Researcher: What surface of the target does this antibody Fv cover?

Modeller: It covers two helical stretches and the adjoining loops of PhnG, a subunit of the methylphosphonate degradation complex from Thorsellia. The patch mixes charged and polar side chains with hydrophobic ones.

Researcher: The target sequence is: MSDVTLRQYWMKVLSMSDYETLTKLYETLEIDVAYQVIRAPEIGLVQLQGKMGGGGNRFYIGDATMTRAVIQLSTGQYGFGYVIGRDKHHAKLNALIDALMQETSYQPQLLESVIHPLERELEKIKLQKQAEIETSRVDFFTLVRGEDE

The starting Fv is: VH: EVQLQESGPSLVKPSQTLSLTCSVTGDSITRNYWSWIRKFPGNKLEYMGYIKYDGDTYYHPSLKSRISITRDTSKNQHYLQLSSVTTEDTATYYCANLGNGYWGEGTLVTVSA VL: DIVLTQSPATLSVTPGDSVSLSCRASQSVSLYFHWYQQKSHESPRLLIKYISIRESGIPSRFSGSGSGTDFTLSINSVETEDFGMYFCQQSYDYPRTFGGGTKLEIK

Predicted complex (target, then binder):
Amino acid sequence: MSDVTLRQYWMKVLSMSDYETLTKLYETLEIDVAYQVIRAPEIGLVQLQGKMGGGGNRFYIGDATMTRAVIQLSTGQYGFGYVIGRDKHHAKLNALIDALMQETSYQPQLLESVIHPLERELEKIKLQKQAEIETSRVDFFTLVRGEDE
Amino acid sequence: EVQLQESGPSLVKPSQTLSLTCSVTGDSITRNYWSWIRKFPGNKLEYMGYIKYDGDTYYHPSLKSRISITRDTSKNQHYLQLSSVTTEDTATYYCANLGNGYWGEGTLVTVSA
Amino acid sequence: DIVLTQSPATLSVTPGDSVSLSCRASQSVSLYFHWYQQKSHESPRLLIKYISIRESGIPSRFSGSGSGTDFTLSINSVETEDFGMYFCQQSYDYPRTFGGGTKLEIK
């Protein structure tokens, strides 16, 4: 299995996660490890781009805030945390979990008990949004019309 | 892989201190939380508390005045002490790491005159 | 303390039957809910974590469902090794708490 592909997966899930849910899932595992902060959480701006109608040119939507952090486990393993927004604690926790996910002794536990539950919750949110759009299909057609061209 | 084993006296007199040892093999207690849980006659389970690597503890409020959980990282062991025991403390005592679902085999402690 | 109430207290079945065990929490525990099995003279064994995720090595005949305050453990086609005690457990808050148990026994 490609480590890059699997790591891209958990980095995406962590960055999109709800901080309250992530924190609780992590806390229930009762993990306690020594680490140091290499790069304190830092808020920055990133450029957002979008595409019109699945085939259009990319265009500038605006800037979004992103918070980044770097930690190192006492074993020497680095972890990198990213989150859209300004939540410094979330970015730091993402970095800690990224570092632990790269260690074989923690990866199975975190994958099954943090990453997969978070992905399941994200999927439930997506399905709920899809159902709400279908119940409001008249209003949805009206709103979407301005983006298709 | 990871195994936990409780040890200590099976009989303790009222008003004395119950002392148990949890020996961990297959992993180090220098990480994670290590807990004590007891099972009373009648199958009621009670969470007693935990100790972390850095020595921080949590104790069930009903036990806070009588409980102490400590550790010795060089022996890979952690310890339960429960003072001023009564017959109501008769139970099977387990050590555990609940985050991973690891439990010891349990040791029955009877409190009797 | 969050109280977990299990029902029924005893469930008598024949191997091959399908069964469901209930656990109700005194307040929402969100997804922080787990099932254990304990056979005679053994320690508790984690079966299902976070409502519906089977622990590694647990047969697919075990499944969990529910949300918030009401949870169900289902065993499809009970086998002889499945008889014993079943406990629910919450990890939403400290102290961790357990249900009173359901005994699964042979009819």

Numbering is sequential along each chain, with no antibody scheme applied. What is the evidence for each edit?

Modeller: Structures and outcomes alike are computed rather than measured, with each effect drawn from a comparison of predicted interfaces. Every variant is made from the current lead and judged against it, beginning with the starting Fv.

Researcher: What does VH p.Arg31Asn + VL p.Lys49Gln do?

Modeller: The pair is predicted to be deleterious and is not kept. In the starting design, VH Arg31 in CDR-H1 lies against target Val33 and Tyr106, hydrogen-bonds to Tyr106 and forms a salt bridge with Glu103. VL Lys49, a framework residue, touches target Glu112 and hydrogen-bonds to Ser113. The variant cannot be placed reliably, so its contacts are unknown. Losing positive charge near acidic residues may matter, but neither edit can be singled out.

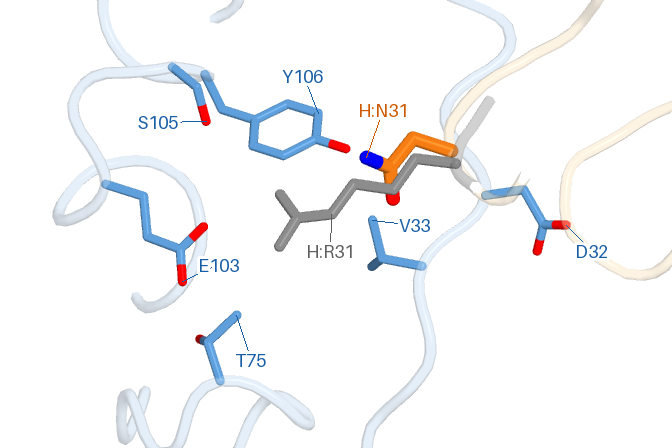
VH p.Arg31Asn, overlaid on the earlier design's pose, with the old side chain gray, the new one orange and target residues including Val33, Glu103 and Tyr106 blue. These views use one predicted model apiece and draw its polar contacts as dashes; the text follows the consensus of the predictions, so the two can differ.

Researcher: What about VH p.Tyr53Arg, in CDR-H2?

Modeller: This edit is predicted to be beneficial, and the variant becomes the current lead. Tyrosine offers only a backbone hydrogen bond to target Asp32. Arginine keeps that bond, adds a salt bridge to Asp32 and rests along target Asp32, Val33 and Ala34. Its long, positively charged side chain seems well matched to this acidic loop. That apparently outweighs the lost packing of VH Tyr33 on target Ile31 and of VL Ser91 on target Thr28.

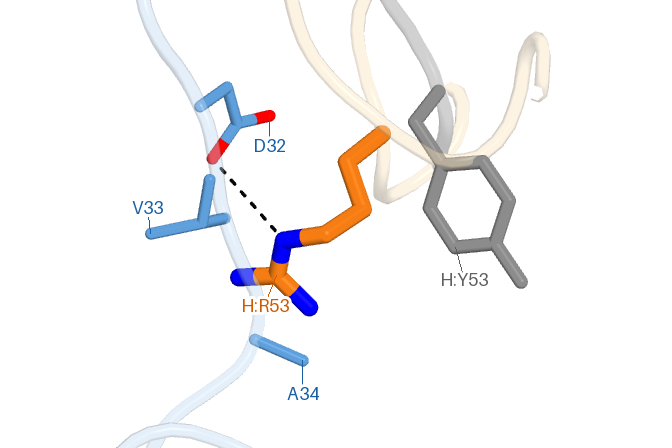
VH p.Tyr53Arg beside target Asp32, Val33 and Ala34.

Researcher: How does VH p.Tyr33Phe, in CDR-H1, fare?

Modeller: It is predicted to be neutral, so the current lead keeps tyrosine. Both residues make a backbone-to-backbone hydrogen bond with target Glu30 and sit against Glu30 and Asp32. Phenylalanine also reaches target Ile31, with no clear gain. The two differ only by a hydroxyl group, which therefore appears dispensable here.

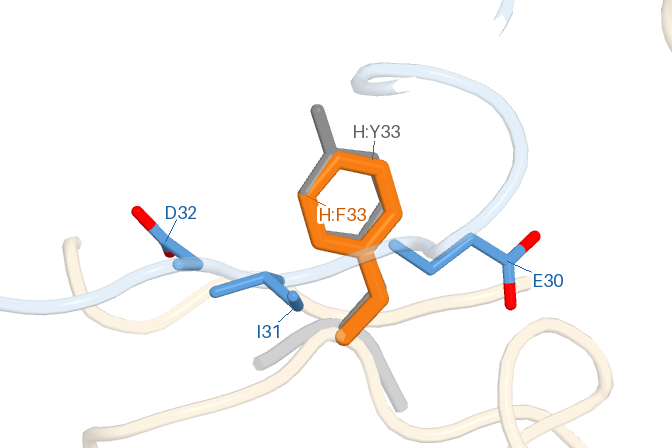
VH p.Tyr33Phe with target Glu30, Ile31 and Asp32.

Researcher: And VL p.Leu31Phe + VL p.Tyr32Leu, both in CDR-L1?

Modeller: Together they are predicted to be helpful, and both are carried forward. VL Leu31 touches only target Leu25, whereas phenylalanine spans Thr21, Leu25 and Glu121. At VL position 32, leucine retains the tyrosine's contacts with target Lys24 and Leu25 but gives up Thr28. Elsewhere, VL Tyr50 now packs against that threonine, VH Tyr33 regains target Ile31, and VH Leu98 gains a backbone hydrogen bond to target Glu30. A broad ring bridging the helices could explain the gain, though the edits are not tested separately.

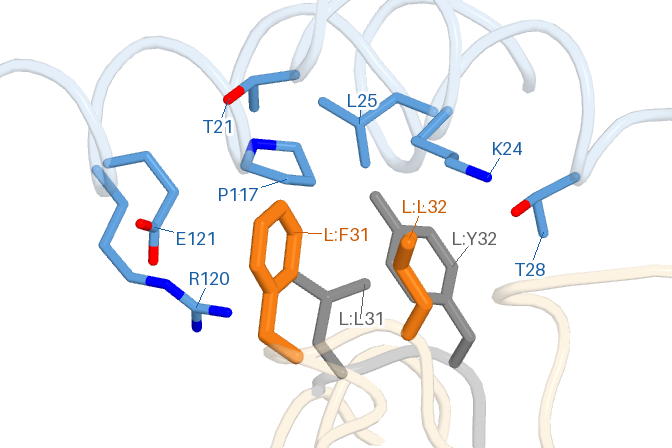
VL p.Leu31Phe + VL p.Tyr32Leu among target residues including Thr21, Lys24, Leu25, Thr28 and Glu121.

Researcher: What happens with the reversion VH p.Arg53Tyr?

Modeller: Restoring tyrosine is predicted to be harmful, and arginine stays. The backbone hydrogen bond to target Asp32 survives, but the salt bridge disappears, as does the packing along target Asp32, Val33 and Ala34. Arginine is thus favored with either version of CDR-L1, which supports the idea that its side chain is doing useful work.

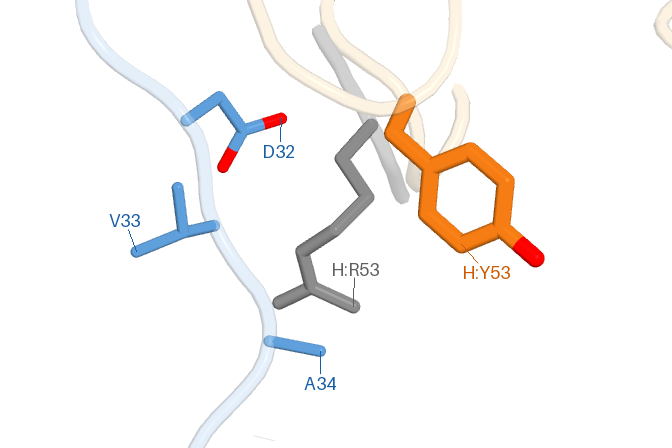
VH p.Arg53Tyr next to target Asp32, Val33 and Ala34.

Researcher: What is the effect of VH p.Arg31Lys + VL p.Ser91Ile?

Modeller: This variant is predicted to be strongly deleterious and is dropped. In the current lead, VH Arg31 only grazes the target, while lysine makes a backbone-to-backbone hydrogen bond with target Asp32. In CDR-L3, VL Ser91 touches target Thr28 and hydrogen-bonds to it. Isoleucine keeps the contact but has no hydroxyl for the bond.

Other contacts shift in both directions. For example, VL Tyr50 trades packing on target Thr28 for a hydrogen bond, VL Phe31 gains target Pro117, VH Tyr33 loses target Ile31, and VH Arg53 loses target Val33. A bulky, branched residue in a small polar site may unsettle the fit, but the lysine could also contribute.

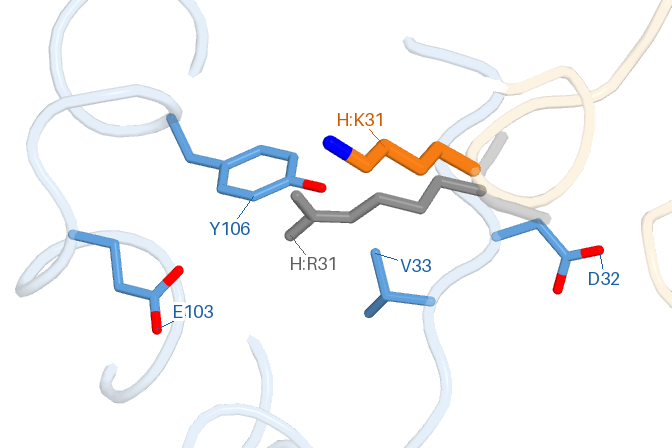
VH p.Arg31Lys with target Asp32, Val33, Glu103 and Tyr106.

Researcher: How about VH p.Arg31Asn + VH p.Asn32Ser?

Modeller: The pair is predicted to be harmless but brings no gain, so the current lead stands. The backbone-to-backbone hydrogen bond with target Asp32 passes from VH position 32 to the new Asn31, which also touches target Val33. VH Ser32 makes only glancing contact, and VL Phe31 picks up target Pro117. One CDR-H1 position seems to compensate for its neighbor, suggesting that VH Arg31 is not essential in this setting.

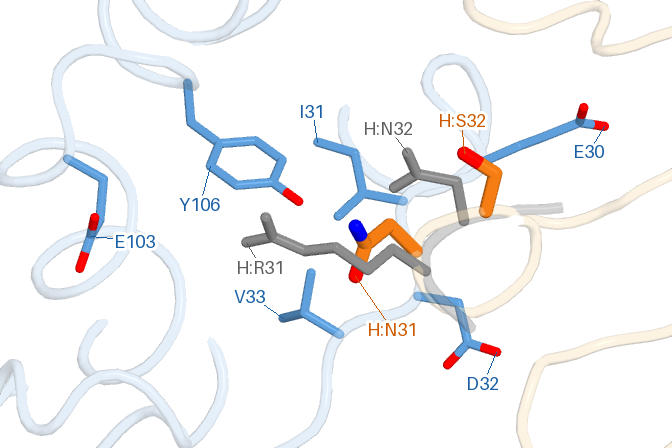
VH p.Arg31Asn + VH p.Asn32Ser near target residues including Glu30, Asp32, Val33 and Tyr106.

Researcher: What comes of VH p.Lys52Thr + VL p.Tyr50Arg?

Modeller: They are predicted to be very harmful, and neither is retained. VH Lys52 in CDR-H2 leans on target Asp32. VL Tyr50 in CDR-L2 nestles among target Leu25, Thr28, Ser113 and Pro117 and hydrogen-bonds to the Ser113 backbone. No dependable pose emerges for the variant. Arginine may be a poor substitute for a ring among those uncharged residues, and threonine removes a positive charge near target Asp32, so either edit could be responsible.

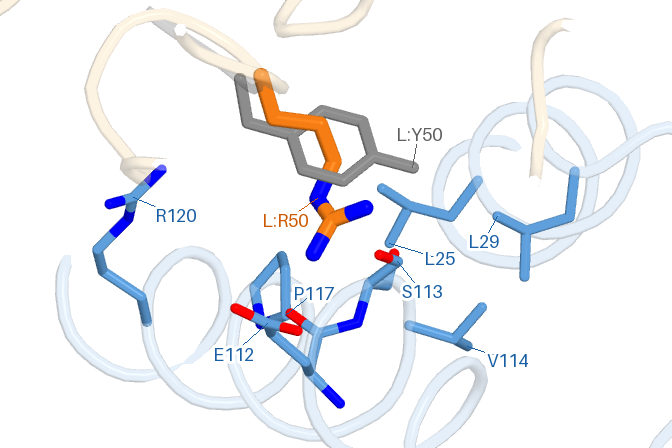
VL p.Tyr50Arg, overlaid on the earlier design's pose, with target residues including Leu25, Ser113 and Pro117.

Researcher: And VH p.Tyr33Ala + VL p.Phe31Ala?

Modeller: The double alanine variant is predicted to be highly deleterious and is set aside. VH Ala33 holds the backbone bond with target Glu30 but loses the ring's packing on Glu30, Ile31 and Asp32. VL Ala31 has no consistent contact where phenylalanine covers target Thr21, Leu25 and Glu121. VL Lys49 and Tyr50 also lose their hydrogen bonds to target Ser113, and new contacts from VL Ile53 and Ser91 do not make up the difference. Methyl groups probably leave too much surface uncovered, although each ring's share is unresolved.

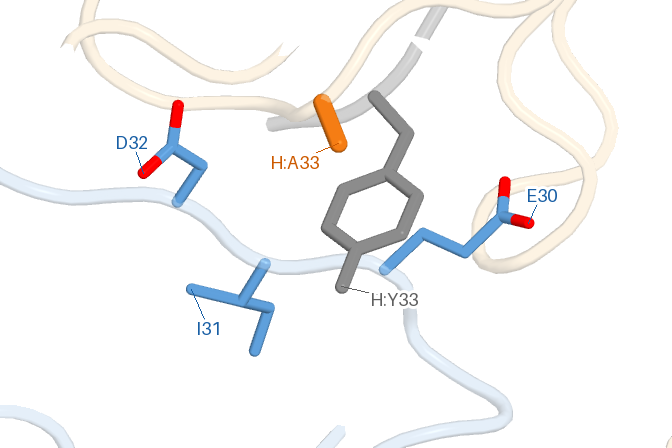
VH p.Tyr33Ala beside target Glu30, Ile31 and Asp32.

Researcher: What does VH p.Tyr33Asn do by itself?

Modeller: It is predicted to be harmful, so tyrosine remains. Asparagine preserves the backbone bond and packing with target Glu30 but no longer reaches Ile31 or Asp32. The salt bridge between VL Arg96 and target Glu30 is lost too. Since phenylalanine is tolerated, this position appears to need an aromatic ring lying across the loop more than it needs a polar group.

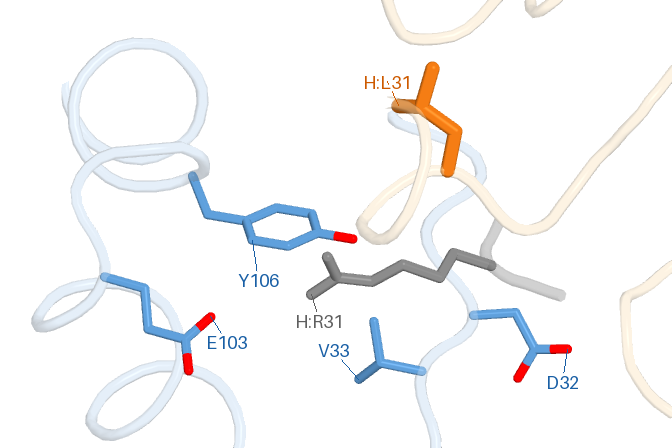
For reference in the next exchange, VH p.Arg31Leu is overlaid on the earlier design's pose with target Asp32, Val33, Glu103 and Tyr106.

Researcher: Taking VH p.Arg31Leu + VL p.Arg96Ile, which comes just before that asparagine variant and starts from the same lead, what is the outcome?

Modeller: That combination is predicted to be severely deleterious and is discarded. VH Arg31 has only marginal contact in the current lead, but VL Arg96 in CDR-L3 forms the salt bridge with target Glu30 and hydrogen-bonds to the backbone of target Glu27. An isoleucine side chain can do neither, which is a plausible cause. However, the variant's placement is uncertain and the leucine's effect is not isolated. It shares with VH p.Tyr33Asn the loss of that salt bridge.

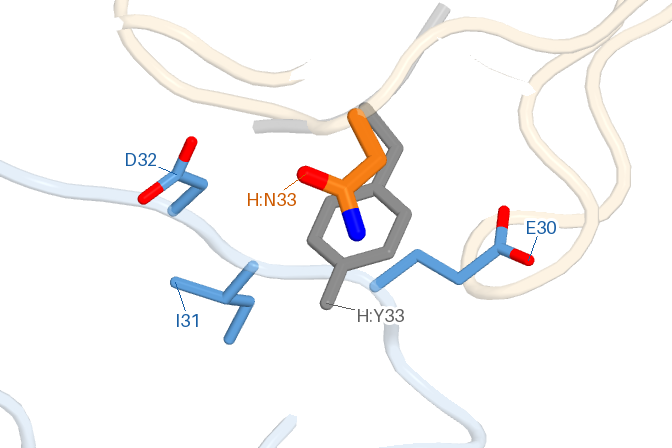
VH p.Tyr33Asn with target Glu30, Ile31 and Asp32.

Researcher: How does VH p.Leu98Lys + VL p.Ser52Leu turn out?

Modeller: It is predicted to be very harmful, leaving the current lead unchanged. VH Leu98 in CDR-H3 has a backbone hydrogen bond to target Glu30, and VL Ser52 in CDR-L2 hydrogen-bonds to target Arg120. The variant has no trustworthy pose to compare. Leucine lacks serine's hydroxyl, and a long, charged lysine may be hard to accommodate despite the nearby glutamate, but both explanations are conjecture.

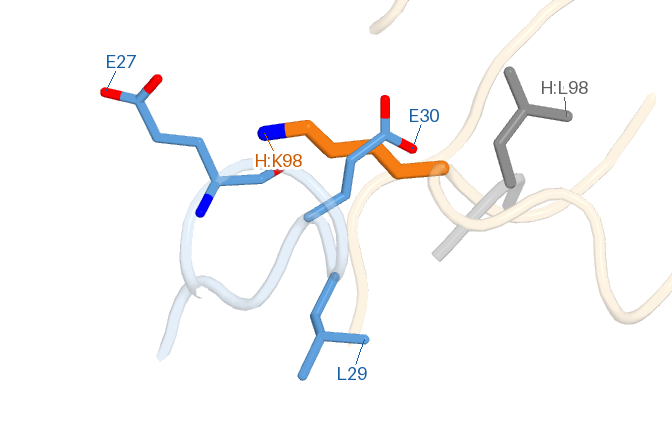
VH p.Leu98Lys, overlaid on the earlier design's pose, with target Glu27, Leu29 and Glu30.

Researcher: What about VH p.Arg53Phe + VL p.Tyr50Lys?

Modeller: These edits are predicted to be strongly deleterious together and are not adopted. The Fv takes up a different pose. VH Phe53 touches target Asp32 without the arginine's salt bridge, backbone bond or reach to Val33 and Ala34. VL Lys50 merely brushes target Gln109, in place of the tyrosine's broad contact across the helices. Weakening an anchor on each chain may be what lets the Fv shift.

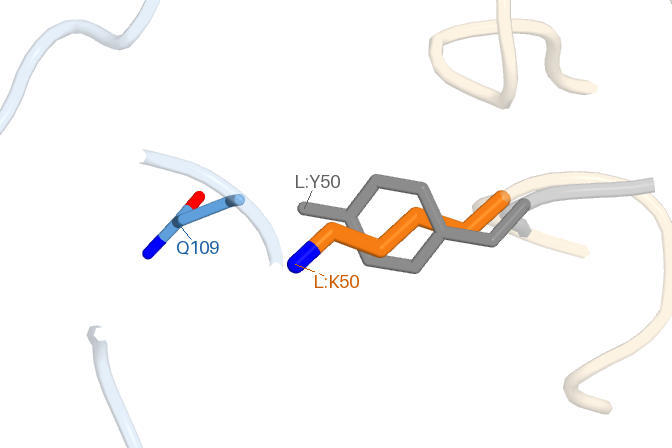
VL p.Tyr50Lys near target Gln109, with the old binder overlaid on the new pose.

Researcher: And VH p.Leu98Thr + VH p.Asn100Leu, in CDR-H3?

Modeller: This pair is predicted to be beneficial and joins the current lead. VH Asn100 only hydrogen-bonds to target Gln109, whereas leucine packs against target Ile31 and Gln109 and makes a backbone hydrogen bond to the latter. VH Thr98 loses the backbone bond to target Glu30 and scarcely contacts it, but framework VH Tyr47 gains a hydrogen bond to that glutamate. VH Asn32 also settles against target Ile31 and Tyr106, while VL Lys49 loses a salt bridge with target Glu112. Better hydrophobic packing around target Ile31 may explain the gain, though the credit belongs to the pair.

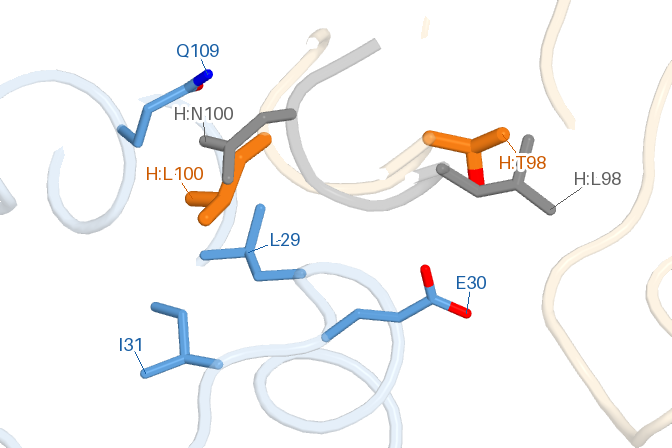
VH p.Leu98Thr + VH p.Asn100Leu with target Leu29, Glu30, Ile31 and Gln109.

Researcher: What does VH p.Thr98Tyr + VL p.Leu32Gln do?

Modeller: The variant is predicted to be highly harmful and is not kept. In the current lead, VH Thr98 just skims target Glu30 and VL Leu32 rests on target Lys24. The new residues cannot be positioned with confidence, and those modest old contacts do not explain so large an effect. Tyrosine might crowd CDR-H3, or polar glutamine might pack less well than leucine.

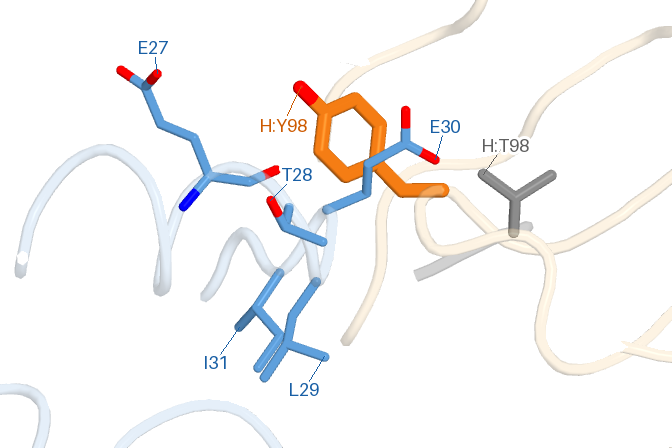
VH p.Thr98Tyr, overlaid on the earlier design's pose, with target residues Glu27 through Ile31.

Researcher: Which design is best overall?

Modeller: It is the one carrying VH p.Tyr53Arg + VH p.Leu98Thr + VH p.Asn100Leu + VL p.Leu31Phe + VL p.Tyr32Leu. Relative to the start, this set is predicted to be strongly beneficial, and its interface is modelled with confidence.

Its sequence is: VH: EVQLQESGPSLVKPSQTLSLTCSVTGDSITRNYWSWIRKFPGNKLEYMGYIKRDGDTYYHPSLKSRISITRDTSKNQHYLQLSSVTTEDTATYYCANTGLGYWGEGTLVTVSA VL: DIVLTQSPATLSVTPGDSVSLSCRASQSVSFLFHWYQQKSHESPRLLIKYISIRESGIPSRFSGSGSGTDFTLSINSVETEDFGMYFCQQSYDYPRTFGGGTKLEIK

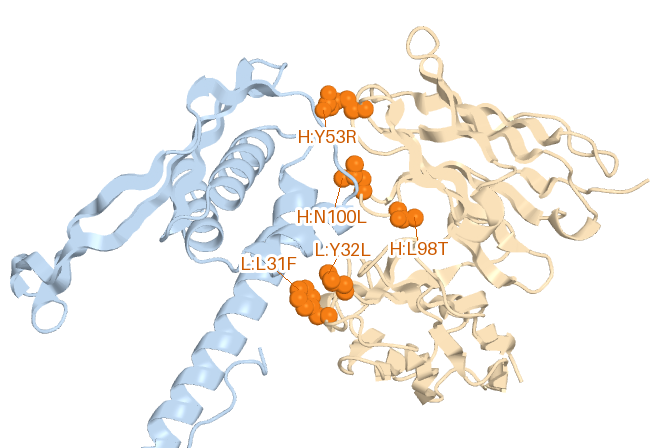
The whole final complex, with the target pale blue, the binder pale orange and side chains that differ from the start as orange spheres.

Researcher: What does this target want from a binder?

Modeller: The clearest preferences, backed by single edits, lie along the target's acidic loop from Glu30 to Ala34. There the predictions favor arginine at VH 53, paired with target Asp32, and an aromatic ring at VH 33, either tyrosine or phenylalanine.

The rest comes from paired edits and is less certain. The predictions favor VL Arg96 opposite target Glu30, the rings of VL Phe31 and Tyr50 across the helices, and VH Leu100 against target Ile31. They also favor small hydrogen-bonding serines at VL 52 and 91, while VH 31 and 32 allow some variation. They argue against small side chains at VH 33, aromatics at VH 53, positive residues at VL 50, lysine or tyrosine at VH 98, and hydrophobic replacements for the polar contacts at VL 52, 91 and 96.